Biochemist: Which surface of the target, a putative pre-16S rRNA nuclease from Candidatus Amesbacteria, does this nanobody cover?

Target sequence: MNYLGIDYGLKKTGLAIADGPLAEPLAIVDTDTVLTYLTHIIEKLGIDELVIGQPEGEIAPQVRKFADEKLTALRLPVHVVDETLSSADARRALLHTTQSRRKAGEHAVAAALILQSWLDSDRRKL

Starting nanobody, numbered sequentially along the chain: QVQLVESGGGLVQAGGSLRLSCAASGSTSGIDIMGWYRQAPGKQRELVAAITRGGITLYGDFVKGRFTISRGNAKNTVYLQMNSLSVEDTAVYYCAAFILRPGGPSKDYWGQGTQVTVSS

A model of the two together, with the target as the first chain:
């Protein structure tokens, strides 16, 4: 089962992949072309399901609109992970370690954290 | 390192058709996806159509079956057949090529754009 994690941002979107129990950063793409990249990635890597983080705050309506209107058009299951204070704090802590040196990669790492959180909760169901 | 040249734009009456072409040159072996985006004045750039190297297609919601993207693999060329055009299709149409770079930022290349104007 291949999962794709998505950290939606206004300008950049981070992507992560898991084909087992561990999520890994995959790529960073421009948000205005993200659907084009998703179509390619789904085909090339055989993605079965999508996982997207639902943040709190001002970006939340845009993330909901993106998931409801654009991701559903890809005709794959879409799992929405509600970010909590603990999840947001863990993500924030990782992103602040060397802010200026890691800025280019931070969205892909965030996508991996979102996907990993979902995978860990899914495994607890077993 | 990738250059994209569009052709086929112009003025057409509503209900008419146009065929856009885009040729890629330079370091084209790494191109994963080619496609078309459009931008009307005061609006955000939006997807028209895209095609993967494997032939999978994606269309913008507004296309509603009127447009068809195709790819001539030997030439690194994509075509957009646009039928049943309306005034709302008036925009600059950009060819684009997309290269996914694992672990880092992707690489997008854009043409200069070709104007399509649909008169009523």
């Amino acid at each position: 089962m291949n999962y794709l994690g998505i950290d939606y941002g206004l300008k950049k979107t981070g992507l992560a992949i898991a084909d087992g129990p561990l999520a890994e950063p995959l790529a960073i793409v421009d948000t205005d072309t993200v659907l084009t990249y998703l179509t390619h990635i789904i085909e090339k890597l055989g993605i079965d399901e999508l996982v997207i983080g639902q943040p709190e705050g001002e970006i939340a309506p845009q993330v909901r609109k993106f998931a409801d209107e654009k991701l559903t058009a890809l005709r794959l299951p879409v799992h929405v992970v509600d970010e909590t204070l603990s999840s947001a704090d863990a993500r924030r802590a990782l992103l602040h370690t060397t802010q200026s040196r890691r800025k280019a990669g931070e969205h892909a790492v965030a996508a991996a954290l979102i996907l990993q959180s979902w995978l860990d909760s899914d495994r607890r169901k077993l | 390192q990738v250059q994209l040249v569009e052709s086929g734009g112009g003025l057409v009456q509503a209900g008419g058709s146009l065929r856009l072409s885009c040729a890629a040159s330079g370091s084209t072996s790494g191109i994963d996806i080619m496609g078309w985006y459009r931008q009307a004045p005061g609006k955000q750039r939006e997807l028209v159509a895209a095609i993967t190297r494997g032939g999978i297609t994606l269309y913008g919601d507004f296309v509603k079956g009127r447009f068809t993207i195709s790819r001539g693999n030997a030439k690194n060329t994509v075509y957009l057949q646009m039928n049943s055009l309306s005034v709302e299709d008036t925009a600059v149409y950009y060819c684009a090529a997309f290269i996914l770079r694992p672990g880092g930022p992707s690489k997008d290349y854009w043409g200069q754009g070709t104007q399509v104007t649909v008169s009523s």

Structural biologist: It covers a helix carrying target T36, Y37, H40 and E43, the preceding loop around T33, and a strand from L26 to D30. The binder's CDR1 and CDR2 meet the helix, its framework touches the loop, and CDR3 reaches from helix to strand. These structures and all the binding outcomes are predictions, with no measurements behind them.

Biochemist: Call the best design so far the template. Would swapping it for the G103->F candidate improve our hit?

Structural biologist: No, it is a predicted setback. Binder G103, in CDR3, makes a backbone hydrogen bond with target L26, and the phenylalanine version cannot be placed reliably. Glycine may permit a loop shape that brings the two backbones together.

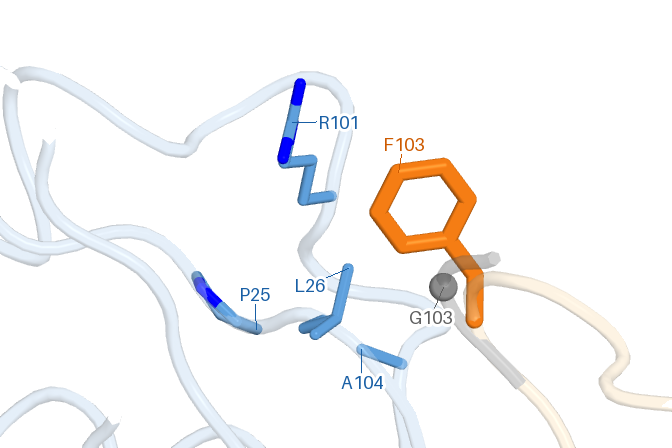
G103->F near target P25 and L26, with the old side chain in gray, the new in orange and target residues in blue. In every panel, a dashed line is a polar contact in that particular model; the text follows the consensus of the predictions, so the two can differ.

Biochemist: Is binding diminished by G104->R?

Structural biologist: No, predicted binding is about the same, so the template stays. This CDR3 glycine only grazes target L26, A27 and I28, and arginine just brushes I28, apparently finding no partner for its charge.

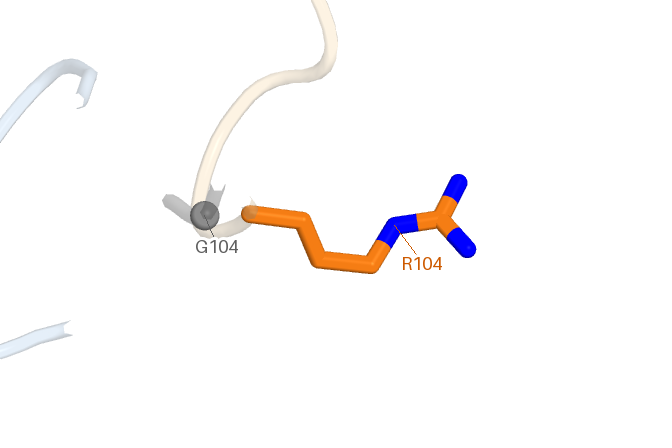
G104->R, with no target residue close enough to be drawn.

Biochemist: Is the D108->Y candidate a better binder than the template?

Structural biologist: No, it is predicted to be far poorer. Binder D108, in CDR3, rests against target Y37 and hydrogen-bonds to it, despite the like charge of target D30 nearby. Tyrosine removes the negative charge but yields no dependable pose, perhaps because its ring cannot fit where the short aspartate does.

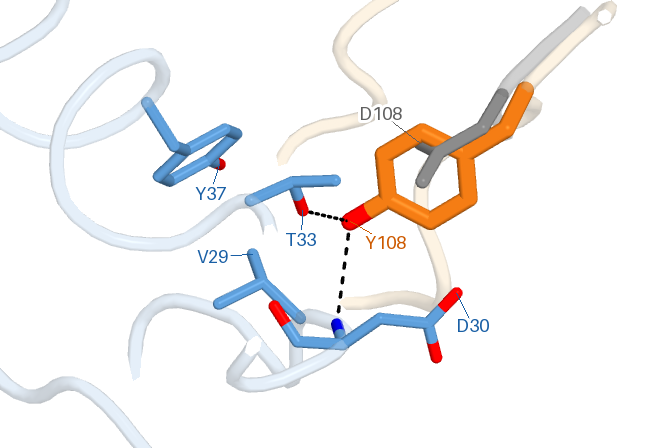
D108->Y beside target V29, D30, T33 and Y37.

Biochemist: Is the binder improved by S106->L?

Structural biologist: It appears not; modelled binding worsens sharply. In CDR3, S106 pairs its backbone with that of target I28, adds another hydrogen bond to the same backbone, and touches target Y37. With leucine the binding arrangement is uncertain. Losing the hydroxyl and adding bulk could both contribute.

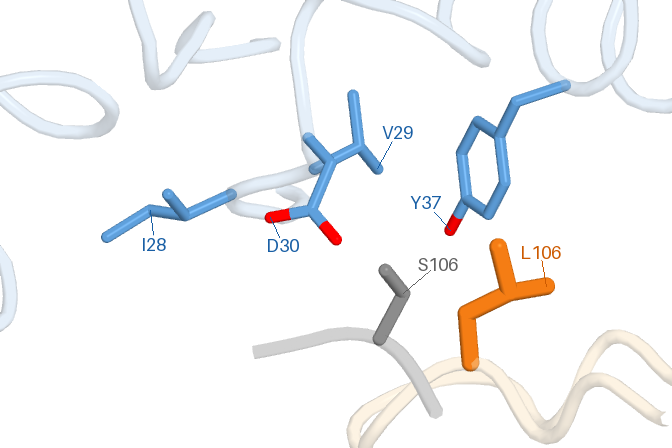
S106->L with target I28, V29, D30 and Y37.

Biochemist: Would the binder's D32->N candidate outcompete the template?

Structural biologist: No, it is expected to lose. This CDR1 aspartate contacts target H40 and hydrogen-bonds to it, whereas asparagine gives no trustworthy complex. The two are similar in size, so the negative charge may matter beside the histidine.

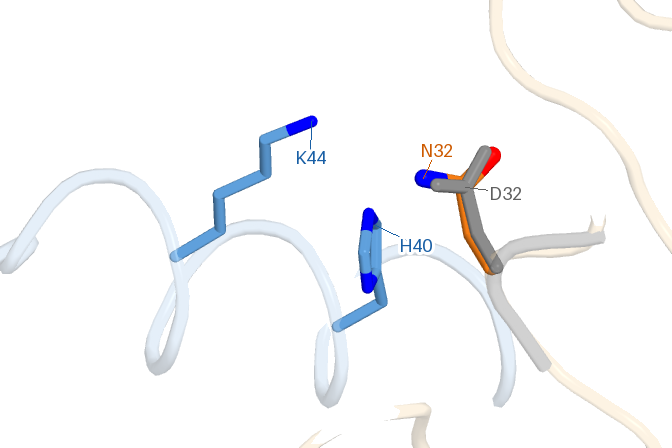
D32->N laid onto the template's pose, near target H40 and K44.

Biochemist: Would replacing the template with G54->E be a step forward?

Structural biologist: No, a large step back is predicted. Binder G54, in CDR2, only skims target E43, and the candidate has no settled pose. Glutamate might repel E43 or strain a turn that needs glycine.

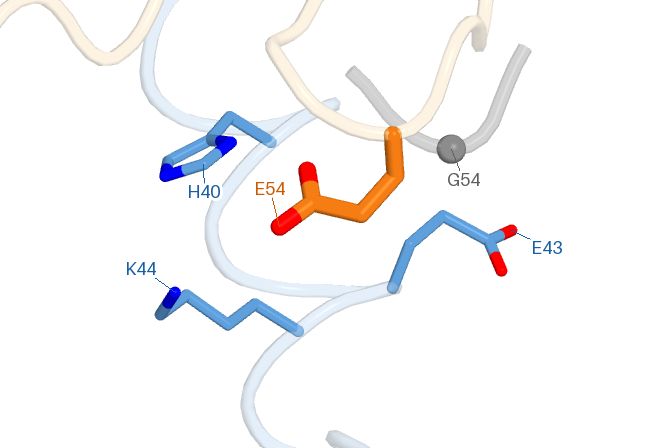
G54->E near target H40, E43 and K44.

Biochemist: Does S106->Y diminish binding?

Structural biologist: Yes, predicted binding is greatly diminished. Binder S106 hydrogen-bonds to the target I28 backbone, but with tyrosine it is unclear how the nanobody sits. Tyrosine keeps a hydroxyl, but probably holds it too far out, on a ring too large for the space.

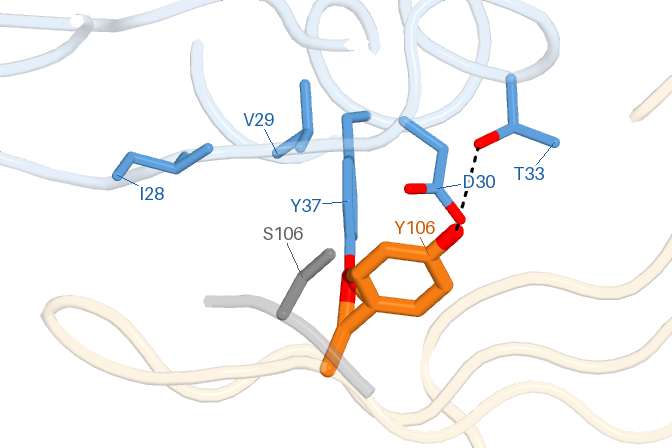
S106->Y among target I28, V29, D30, T33 and Y37.

Biochemist: Is the F98->L version a better binder than the template?

Structural biologist: Yes, it is predicted to be far better, and it becomes the template. At the base of CDR3, leucine nestles against target T33, T36 and Y37, just as phenylalanine does. Elsewhere, the backbone of binder I99 gains a hydrogen bond to target Y37, while binder L58 loses contact with target T39. The smaller hydrophobic side chain may let CDR3 settle more snugly on the helix.

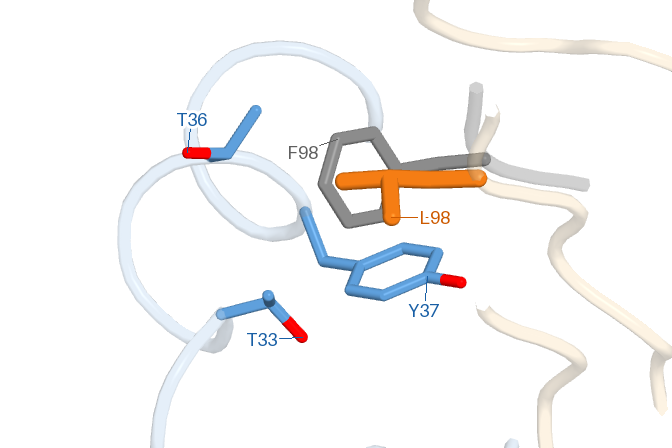
F98->L against target T33, T36 and Y37.

Biochemist: With L98 in the template, is the binder improved by P105->E?

Structural biologist: It appears so; predicted binding improves, and the change is kept. Proline at this CDR3 position hardly reaches target I28. Glutamate lies against it and forms a salt bridge with target K12, which plausibly explains the gain.

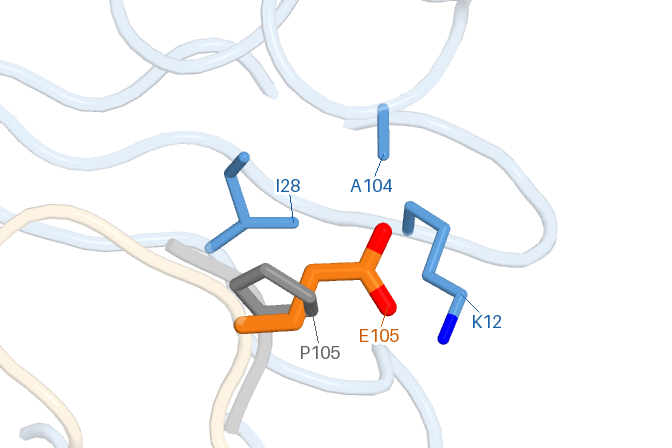
P105->E beside target K12 and I28.

Biochemist: Would L100->W outcompete the template?

Structural biologist: No, it is expected to lose. Binder L100, in CDR3, sits against target Y37 and I41. Tryptophan also reaches target L26, H40, K44 and L45, but binder S106 loses a hydrogen bond to the target I28 backbone, and binder E105 comes near the like charge of target D30. The larger side chain may gain contact at the cost of disturbing the loop.

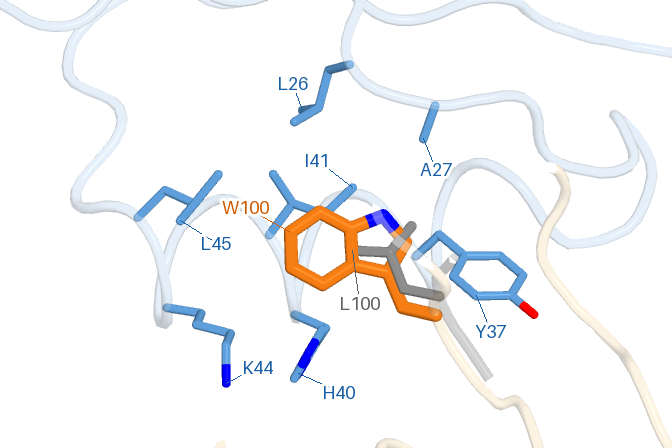
L100->W amid target L26, Y37, H40, I41, K44 and L45.

Biochemist: Would swapping in D108->S improve our hit?

Structural biologist: No, a large setback is predicted. In this template, D108 has packing contacts and hydrogen bonds with target T33 and Y37. Serine trades these for a hydrogen bond to target D30, while binder R45 gains a salt bridge to target D32. Holding T33 and Y37 seems worth more than relieving the charge repulsion.

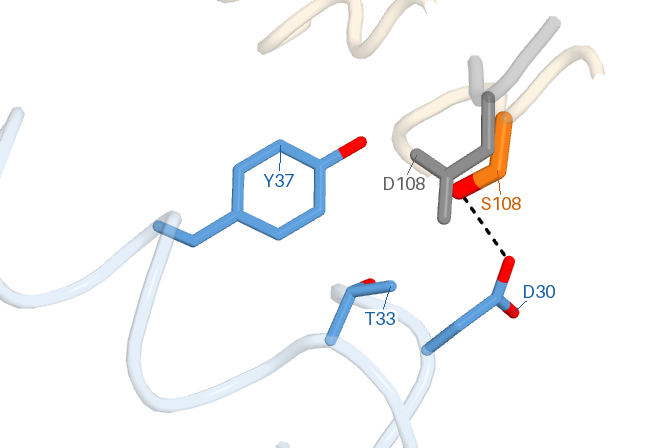
D108->S with target D30, T33 and Y37.

Biochemist: Is binding diminished by P102->I?

Structural biologist: No, predicted binding is enhanced, and this candidate becomes the template. The CDR3 proline scarcely meets target L26, whereas isoleucine packs against it. That hydrophobic contact seems to outweigh binder E105 moving close to the like charge of target D30.

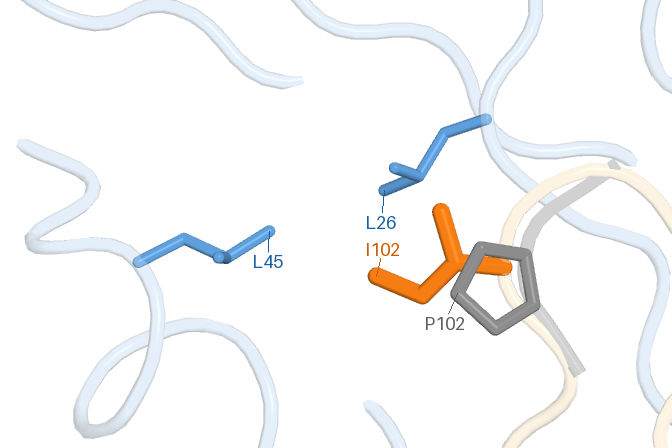
P102->I near target L26 and L45.

Biochemist: Is the L98->V version better than the template?

Structural biologist: No, it is modelled as a far poorer binder. Binder L98 lies against target T33, T36 and Y37, while valine leaves no convincing pose. Being shorter and branched nearer the backbone, it may fail to fill that space.

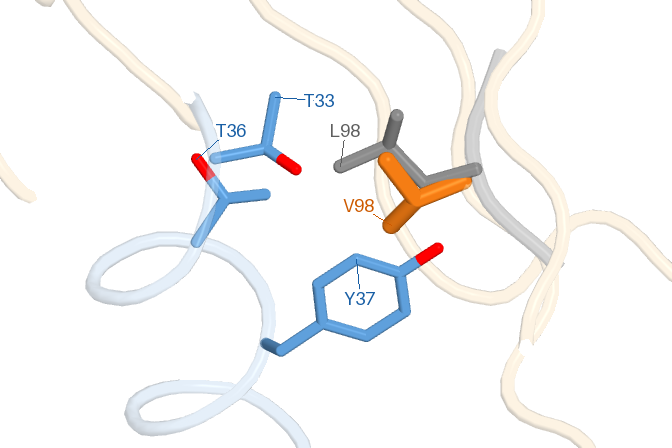
L98->V beside target T33, T36 and Y37.

Biochemist: Does S106->D improve the binder?

Structural biologist: It appears not; computed binding worsens severely. Binder S106 hydrogen-bonds to target I28 and here touches target V29 and Y37; the aspartate candidate cannot be positioned with confidence. A carboxylate cannot donate a hydrogen bond as serine does. Together with leucine and tyrosine, this suggests a need for a small, neutral donor.

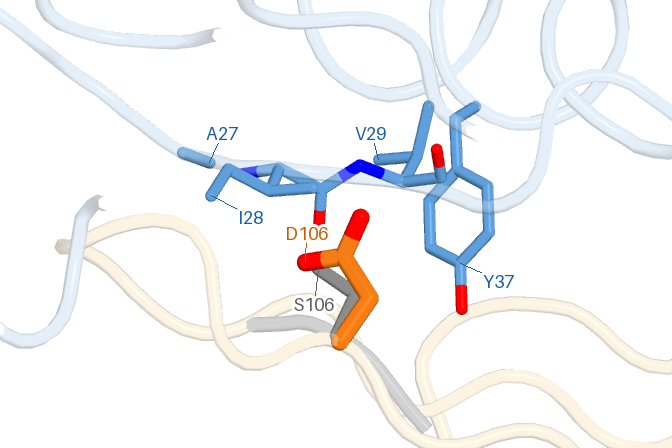
S106->D laid onto the template's pose, with target A27, I28, V29 and Y37.

Biochemist: Would L98->K outcompete the template?

Structural biologist: No, it is expected to lose heavily. Lysine still touches target T33, T36 and Y37, and binder L47, A50 and I56 gain contacts on the helix. However, hydrogen bonds from binder Y37 to target T36 and from binder I99 to target Y37 disappear, as does binder D108's packing against target D30. Burying a charge here is probably costly.

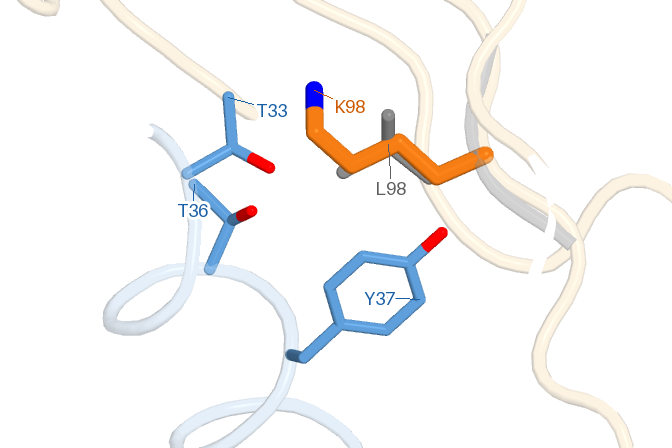
L98->K against target T33, T36 and Y37.

Biochemist: Which design ranks highest overall?

Structural biologist: The one carrying F98->L/P102->I/P105->E, which is predicted to bind far better than the start and has a confidently modelled interface.

Its sequence: QVQLVESGGGLVQAGGSLRLSCAASGSTSGIDIMGWYRQAPGKQRELVAAITRGGITLYGDFVKGRFTISRGNAKNTVYLQMNSLSVEDTAVYYCAALILRIGGESKDYWGQGTQVTVSS

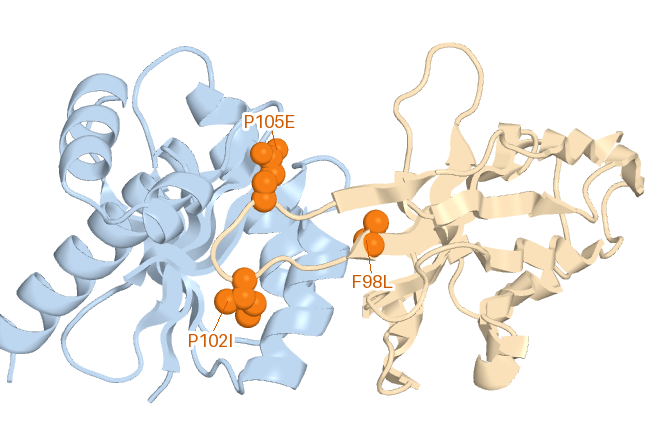
The final complex, with the target pale blue, the binder pale orange and side chains that differ from the start as orange spheres.

Biochemist: What does this target want from a binder?

Structural biologist: The predictions favor well-fitted aliphatic side chains around target Y37, supplied by binder I33, L98 and L100. At binder position 98, leucine beats the larger, shorter and charged alternatives tried. Along the target strand, the predictions favor glycine at binder 103 and serine at 106 for backbone pairing, isoleucine at 102 against target L26, and glutamate at 105 facing target K12. They also favor keeping the binder's aspartates at 32 and 108. They argue against glutamate at binder 54, bulk or negative charge at 106, and tryptophan at 100, where extra contact comes with a lost hydrogen bond.